# Side-chain swaps in a nanobody against a LuxR family transcriptional regulator

The target was a LuxR family transcriptional regulator, possibly a single domain of it: MTGPSERIRVLIADDQPLVRRGVALALTPDPAFDVVAEADNGQRAVELAHQHRPHVVVMDIRMPVLDGVQATERLVRELPACRVLALSTFDMDEYVVASLRAGASGFLPKDVSPAELVAAVRTVHTGEAAVAPRLLTRLISAYVTASRRPQPPSQVPGACELTPREVEVWHLLATGLDNAEIASAMGISTSTVKNHITSIFAKLSVRDRAQAVISAYESGLVEARWANSAGWT

The starting nanobody, numbered sequentially rather than by an antibody scheme, was: QVQLVESGGGLVRTGGSLRLSCAASGSGVFILRTKWYRQAPGLQREWIATIISNIIIEYASSVEGRFTGSRENEETVYLYLNNLEPEDTAVYYCEVLLRSDLRTYWGQGTQVTVSS

The site spanned helices and loops. The binder's CDR2 lay against target helix residues Glu168, His171, Leu172 and Met186. CDR1 covered target Pro164 and Val167 and reached the loop from Gly220 to Glu223, while CDR3 met the target around Ala159 and Ser219.

All structures and outcomes here were computed, and none was measured in an experiment.

## Isoleucine 57 to threonine

According to the prediction, swapping isoleucine 57 to threonine made the binder no better or worse at holding the target. Neither side chain made steady target contact at this CDR2 position, and the starting design remained the running best.

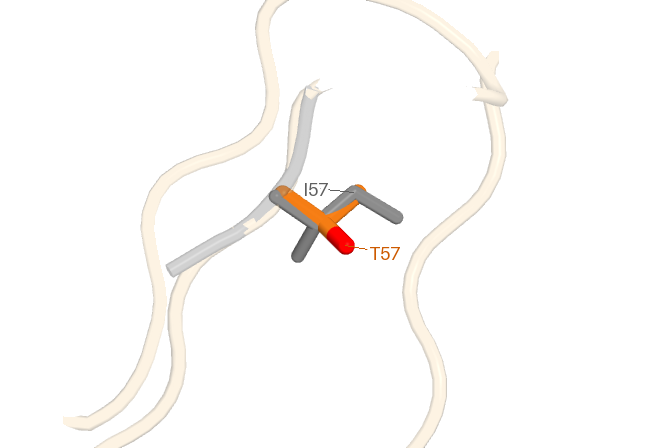
Isoleucine 57 to threonine, with the old side chain gray and the new orange; target residues, blue in close-ups, are too distant to appear here. In every panel, a dashed line is a polar contact in that particular model; some don't hold up in repeat predictions, and the text doesn't count them.

## Threonine 50 to methionine

Swapping threonine 50 to methionine raised predicted affinity. Threonine had no steady target contact, whereas methionine just grazed target His171. The longer, nonpolar side chain may have filled space beside CDR2, though so light a contact explained little. The swap was kept.

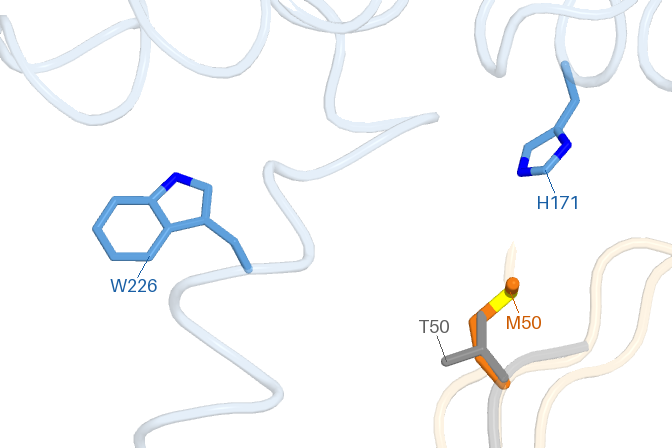
Threonine 50 to methionine, with target His171 and Trp226.

## Isoleucine 52 to arginine

The isoleucine 52 to arginine variant was predicted to bind far worse. Isoleucine had rested against target His171, and with arginine the binder could not be placed reliably. A long, charged side chain probably fitted this spot poorly. Ile52 stayed.

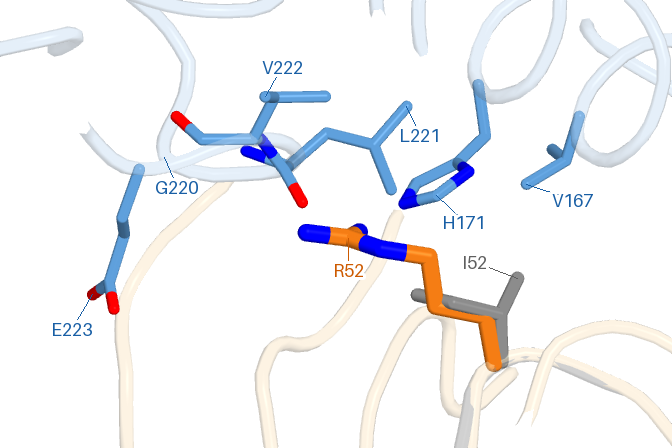
Isoleucine 52 to arginine, laid onto the earlier design's pose, with target Val167, His171 and Gly220 to Glu223.

## Isoleucine 55 to valine

Isoleucine 55 to valine, when placed in the running best, shifted modelled binding sharply for the worse. Isoleucine had lain against target Glu168 and Met186, and the variant had no dependable binding arrangement. Valine, one carbon smaller, may have lacked the reach. It was dropped.

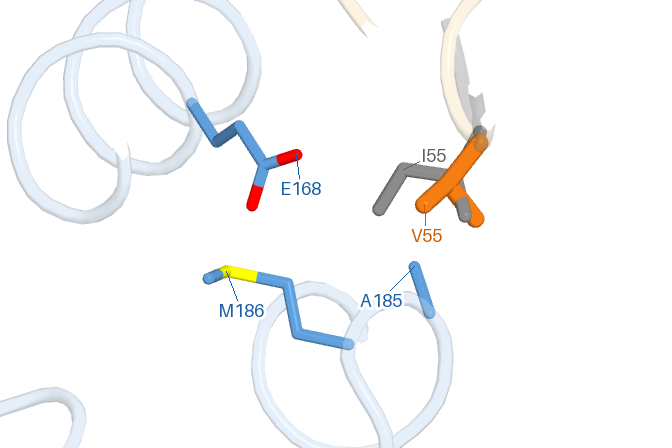
Isoleucine 55 to valine, with target Glu168, Ala185 and Met186.

## Isoleucine 56 to leucine

Isoleucine 56 to leucine came out far behind the running best in the prediction. Isoleucine had nestled among target Glu168, His171 and Leu172, while leucine left the binder's placement uncertain. Because the two are isomers, the loss suggested that branching mattered here. Ile56 stayed.

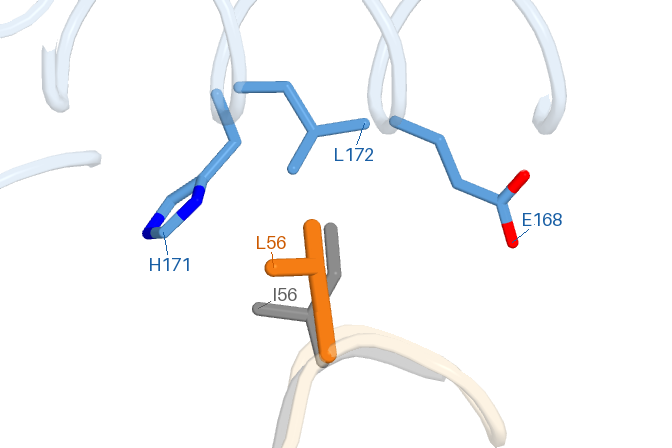
Isoleucine 56 to leucine, with target Glu168, His171 and Leu172.

## Methionine 50 to asparagine

Following the swap of methionine 50 to asparagine, the binder was expected to bind less tightly. A glancing contact with target His171 gave way to one with Trp226. Like threonine, asparagine is short and polar, hinting that this position preferred length or nonpolar character. Met50 stayed.

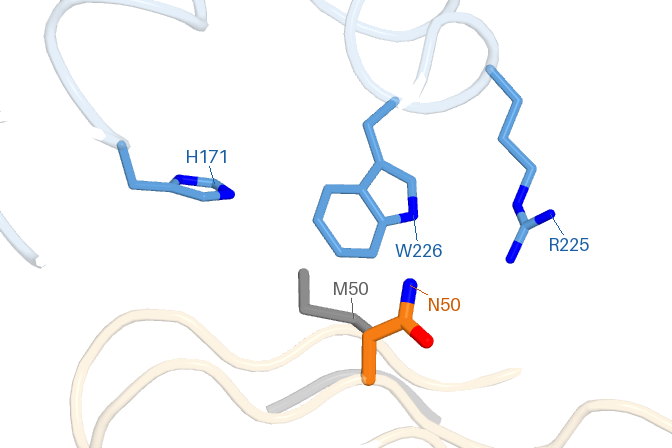
Methionine 50 to asparagine, with target His171, Arg225 and Trp226.

## Arginine 33 to lysine

According to the prediction, arginine 33 to lysine made the binder better at holding the target. This CDR1 arginine had formed a salt bridge with target Glu223 and a hydrogen bond to the Gly220 backbone. Lysine preserved both and also bonded to the Leu221 backbone, perhaps because its compact charged tip fitted the loop better. It was carried forward.

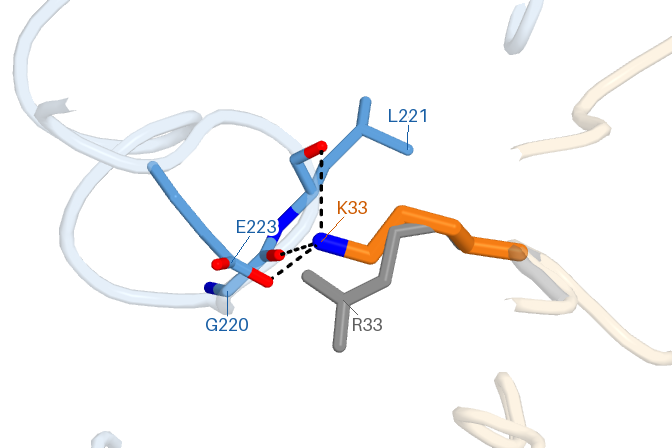
Arginine 33 to lysine, with target Gly220, Leu221 and Glu223.

## Glutamate 58 to arginine

Swapping glutamate 58 to arginine left predicted affinity about unchanged. This CDR2 position traded a salt bridge with target Arg225 for contact with Trp232. Arginine can lie favorably against aromatic rings, which may have offset the loss. Glu58 stayed.

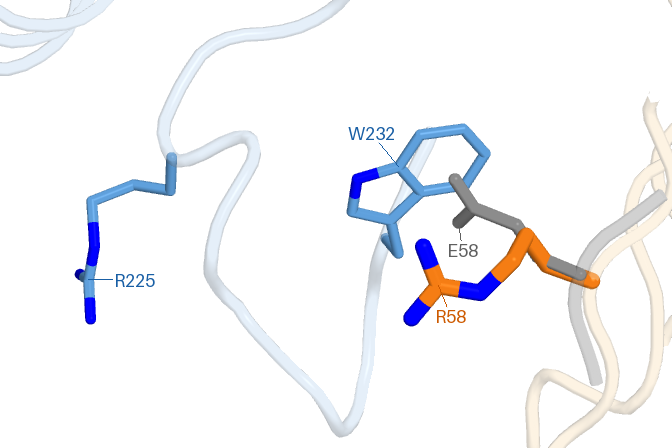
Glutamate 58 to arginine, with target Arg225 and Trp232.

## Lysine 33 to histidine

The lysine 33 to histidine variant was predicted to bind far worse. Lysine had engaged target Gly220, Leu221 and Glu223, but histidine yielded no trustworthy complex. Shorter and mostly uncharged, it probably could not reproduce those bonds. Lys33 stayed.

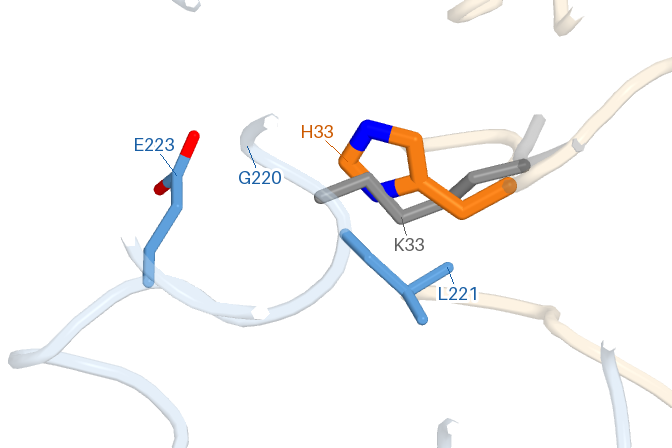
Lysine 33 to histidine, with target Gly220, Leu221 and Glu223.

## Lysine 33 to valine, lysine 35 to tyrosine, leucine 97 to methionine

Lysine 33 to valine, lysine 35 to tyrosine and leucine 97 to methionine, placed together in the running best, greatly weakened modelled binding. The lysines had paired with target Glu223 and the leucine had touched Gly220, whereas the variant could not be positioned reliably. Lost positive charge was a plausible cause, though no swap was isolated. All were dropped.

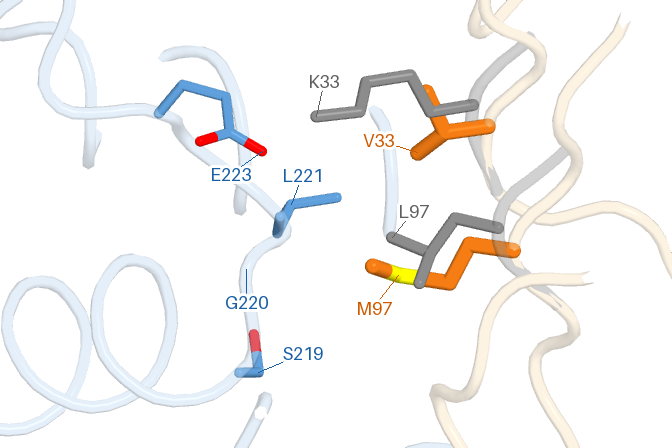
Lysine 33 to valine and leucine 97 to methionine, with target Ser219, Gly220, Leu221 and Glu223.

## Isoleucine 55 to arginine

Isoleucine 55 to arginine came out about level with the running best in the prediction. Arginine still reached target Met186 and formed a salt bridge with Glu168, but sat near the like-charged Arg165. Elsewhere, binder Lys33 settled against target Leu221, and binder Glu95 approached the similarly negative target Glu223. Attraction and repulsion may have cancelled. Ile55 stayed.

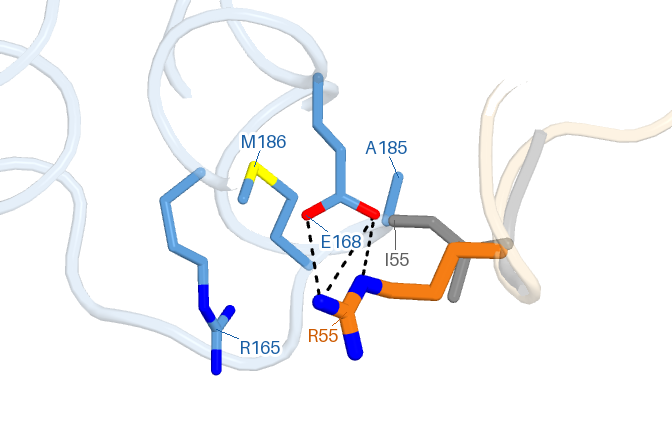
Isoleucine 55 to arginine, with target Arg165, Glu168, Ala185 and Met186.

## Isoleucine 52 to methionine, arginine 99 to methionine, leucine 102 to phenylalanine

Following isoleucine 52 to methionine, arginine 99 to methionine and leucine 102 to phenylalanine, the binder was expected to bind less tightly. Position 52 kept target His171 and added Glu168. In CDR3, position 99 lost its hydrogen bonds to the target backbone at Cys160 and Leu162, lying instead against Thr163 and Pro164. Position 102 kept target Ser219 but exchanged Val156 for Ala159, Trp170 and Leu221.

The binder also shifted, separating its Phe30 from target Val167 and breaking the hydrogen bonds from its Lys33 to Gly220 and its Ser53 to Glu168. The new packing apparently did not repay these losses, though no single swap could be blamed. None was kept.

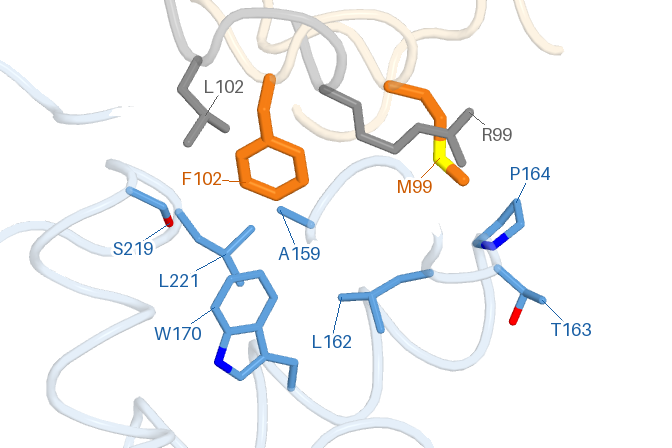
Leucine 102 to phenylalanine and arginine 99 to methionine, with target residues including Ala159, Pro164, Trp170 and Leu221.

## Isoleucine 31 to leucine, isoleucine 57 to threonine, arginine 99 to glutamine

According to the prediction, isoleucine 31 to leucine, isoleucine 57 to threonine and arginine 99 to glutamine together made the binder better at holding the target. Positions 31 and 57 had no steady target contact before or after. Glutamine kept arginine's hydrogen bonds to the target backbone at Cys160 and Leu162, and replaced packing against Ala159 with a bond to its backbone. Its amide may have suited this stretch, but that swap was never tried alone. All three were carried forward.

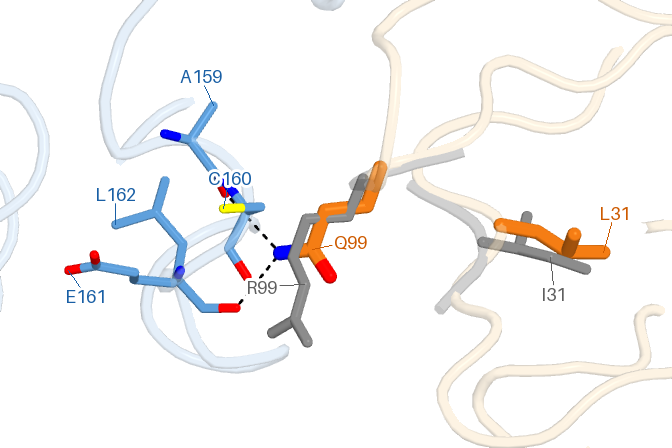
Arginine 99 to glutamine and isoleucine 31 to leucine, with target Ala159 to Leu162.

## Serine 53 to alanine, isoleucine 55 to tyrosine, leucine 102 to isoleucine

The variant combining serine 53 to alanine, isoleucine 55 to tyrosine and leucine 102 to isoleucine was predicted to bind far worse. Ser53 had hydrogen-bonded to target Glu168, Ile55 had touched Glu168 and Met186, and Leu102 had met Val156, Ala159 and Ser219. No reliable complex emerged afterward. The missing hydroxyl, bulky ring or altered branching could each have contributed. All were dropped.

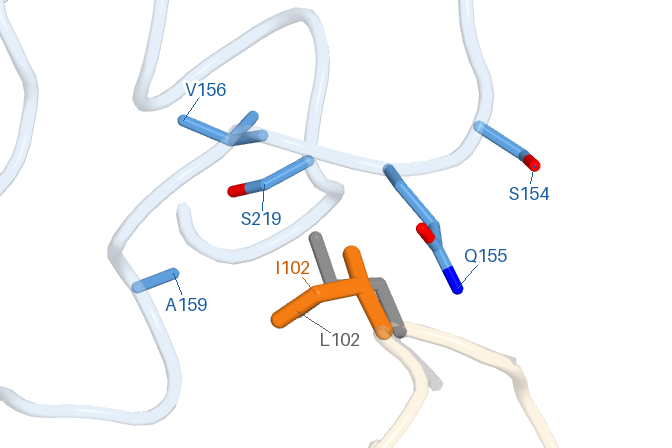
Leucine 102 to isoleucine, with target residues including Val156, Ala159 and Ser219.

## Isoleucine 56 to histidine

Isoleucine 56 to histidine, when placed in the running best, shifted predicted binding unfavorably. Histidine retained target His171 and Leu172 but lost Glu168. Binder Ile55 gained contact with target Ala185, while binder Lys33 lost its bond to Leu221. Together with the leucine result, this suggested a preference for isoleucine's shape. Ile56 stayed.

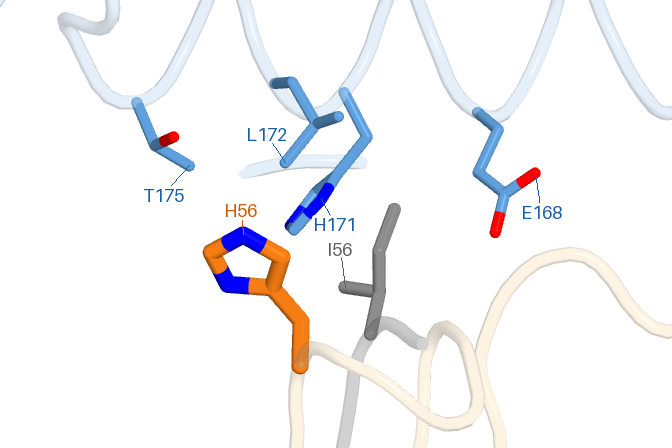
Isoleucine 56 to histidine, with target Glu168, His171, Leu172 and Thr175.

## Isoleucine 52 to valine

Isoleucine 52 to valine was computed to be about level with the running best. Contact moved from target His171 to Leu221, and binder Trp47 met target Trp232. A compact nonpolar residue seemed acceptable where arginine had not been. Ile52 stayed.

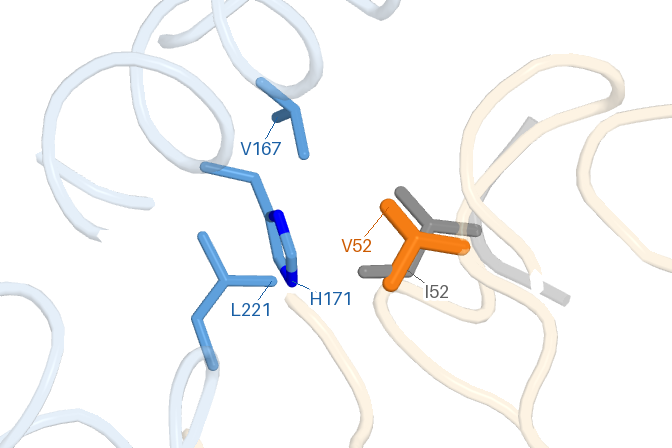
Isoleucine 52 to valine, with target Val167, His171 and Leu221.

## Leucine 97 to serine

Following the swap of leucine 97 to serine, the binder was expected to bind less tightly. This CDR3 leucine had covered target Gly220, whereas serine made no lasting contact, and binder Leu102 exchanged target Ala159 for Gln155. Serine was probably too small to cover the backbone that glycine leaves exposed. Leu97 stayed.

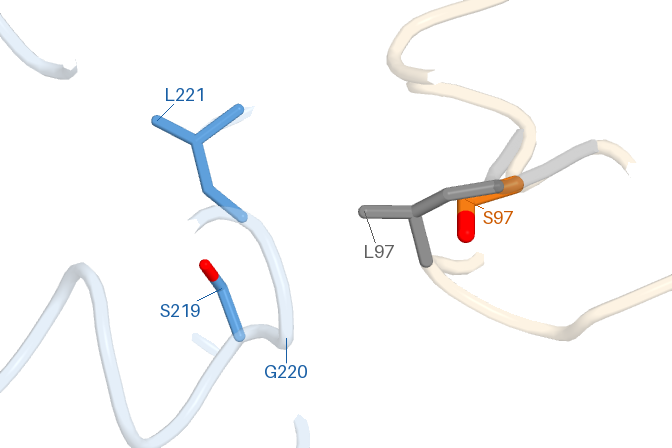
Leucine 97 to serine, with target Ser219, Gly220 and Leu221.

## The final design and what the predictions favored

The overall best carried Leu31, Lys33, Met50, Thr57 and Gln99. It was predicted to bind far better than the start, with moderate confidence in the modelled interface.

Its sequence was: QVQLVESGGGLVRTGGSLRLSCAASGSGVFLLKTKWYRQAPGLQREWIAMIISNIITEYASSVEGRFTGSRENEETVYLYLNNLEPEDTAVYYCEVLLQSDLRTYWGQGTQVTVSS

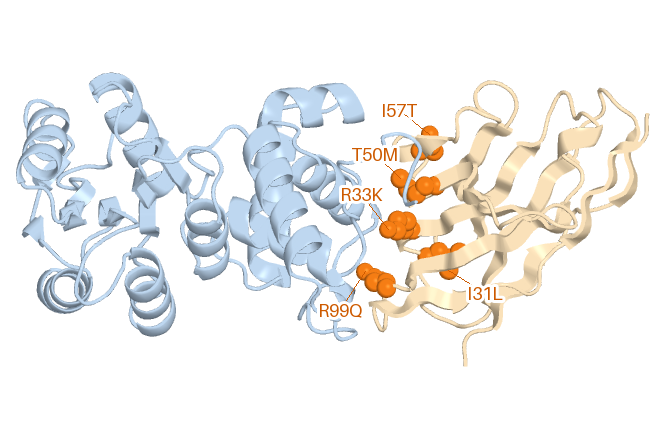
The final complex, with the target pale blue, the binder pale orange and side chains that differ from the start as orange spheres.

At the target's Gly220 to Glu223 loop, the predictions favored lysine at binder position 33, over arginine and especially histidine, with Lys35 sharing Glu223 and Leu97 covering Gly220. Against the target helices, they favored a compact nonpolar residue at binder position 52, more reach than valine at 55, isoleucine at 56 and methionine at 50.

The best design also offered the Ser53 hydroxyl to target Glu168, the Gln99 amide to the target backbone around Cys160, Phe30 and Leu32 to target Val167, and Leu102 to the patch around target Ala159, though none of these was varied alone. The predictions argued against arginine at 52, leucine or histidine at 56, and short polar residues at 50 or 97.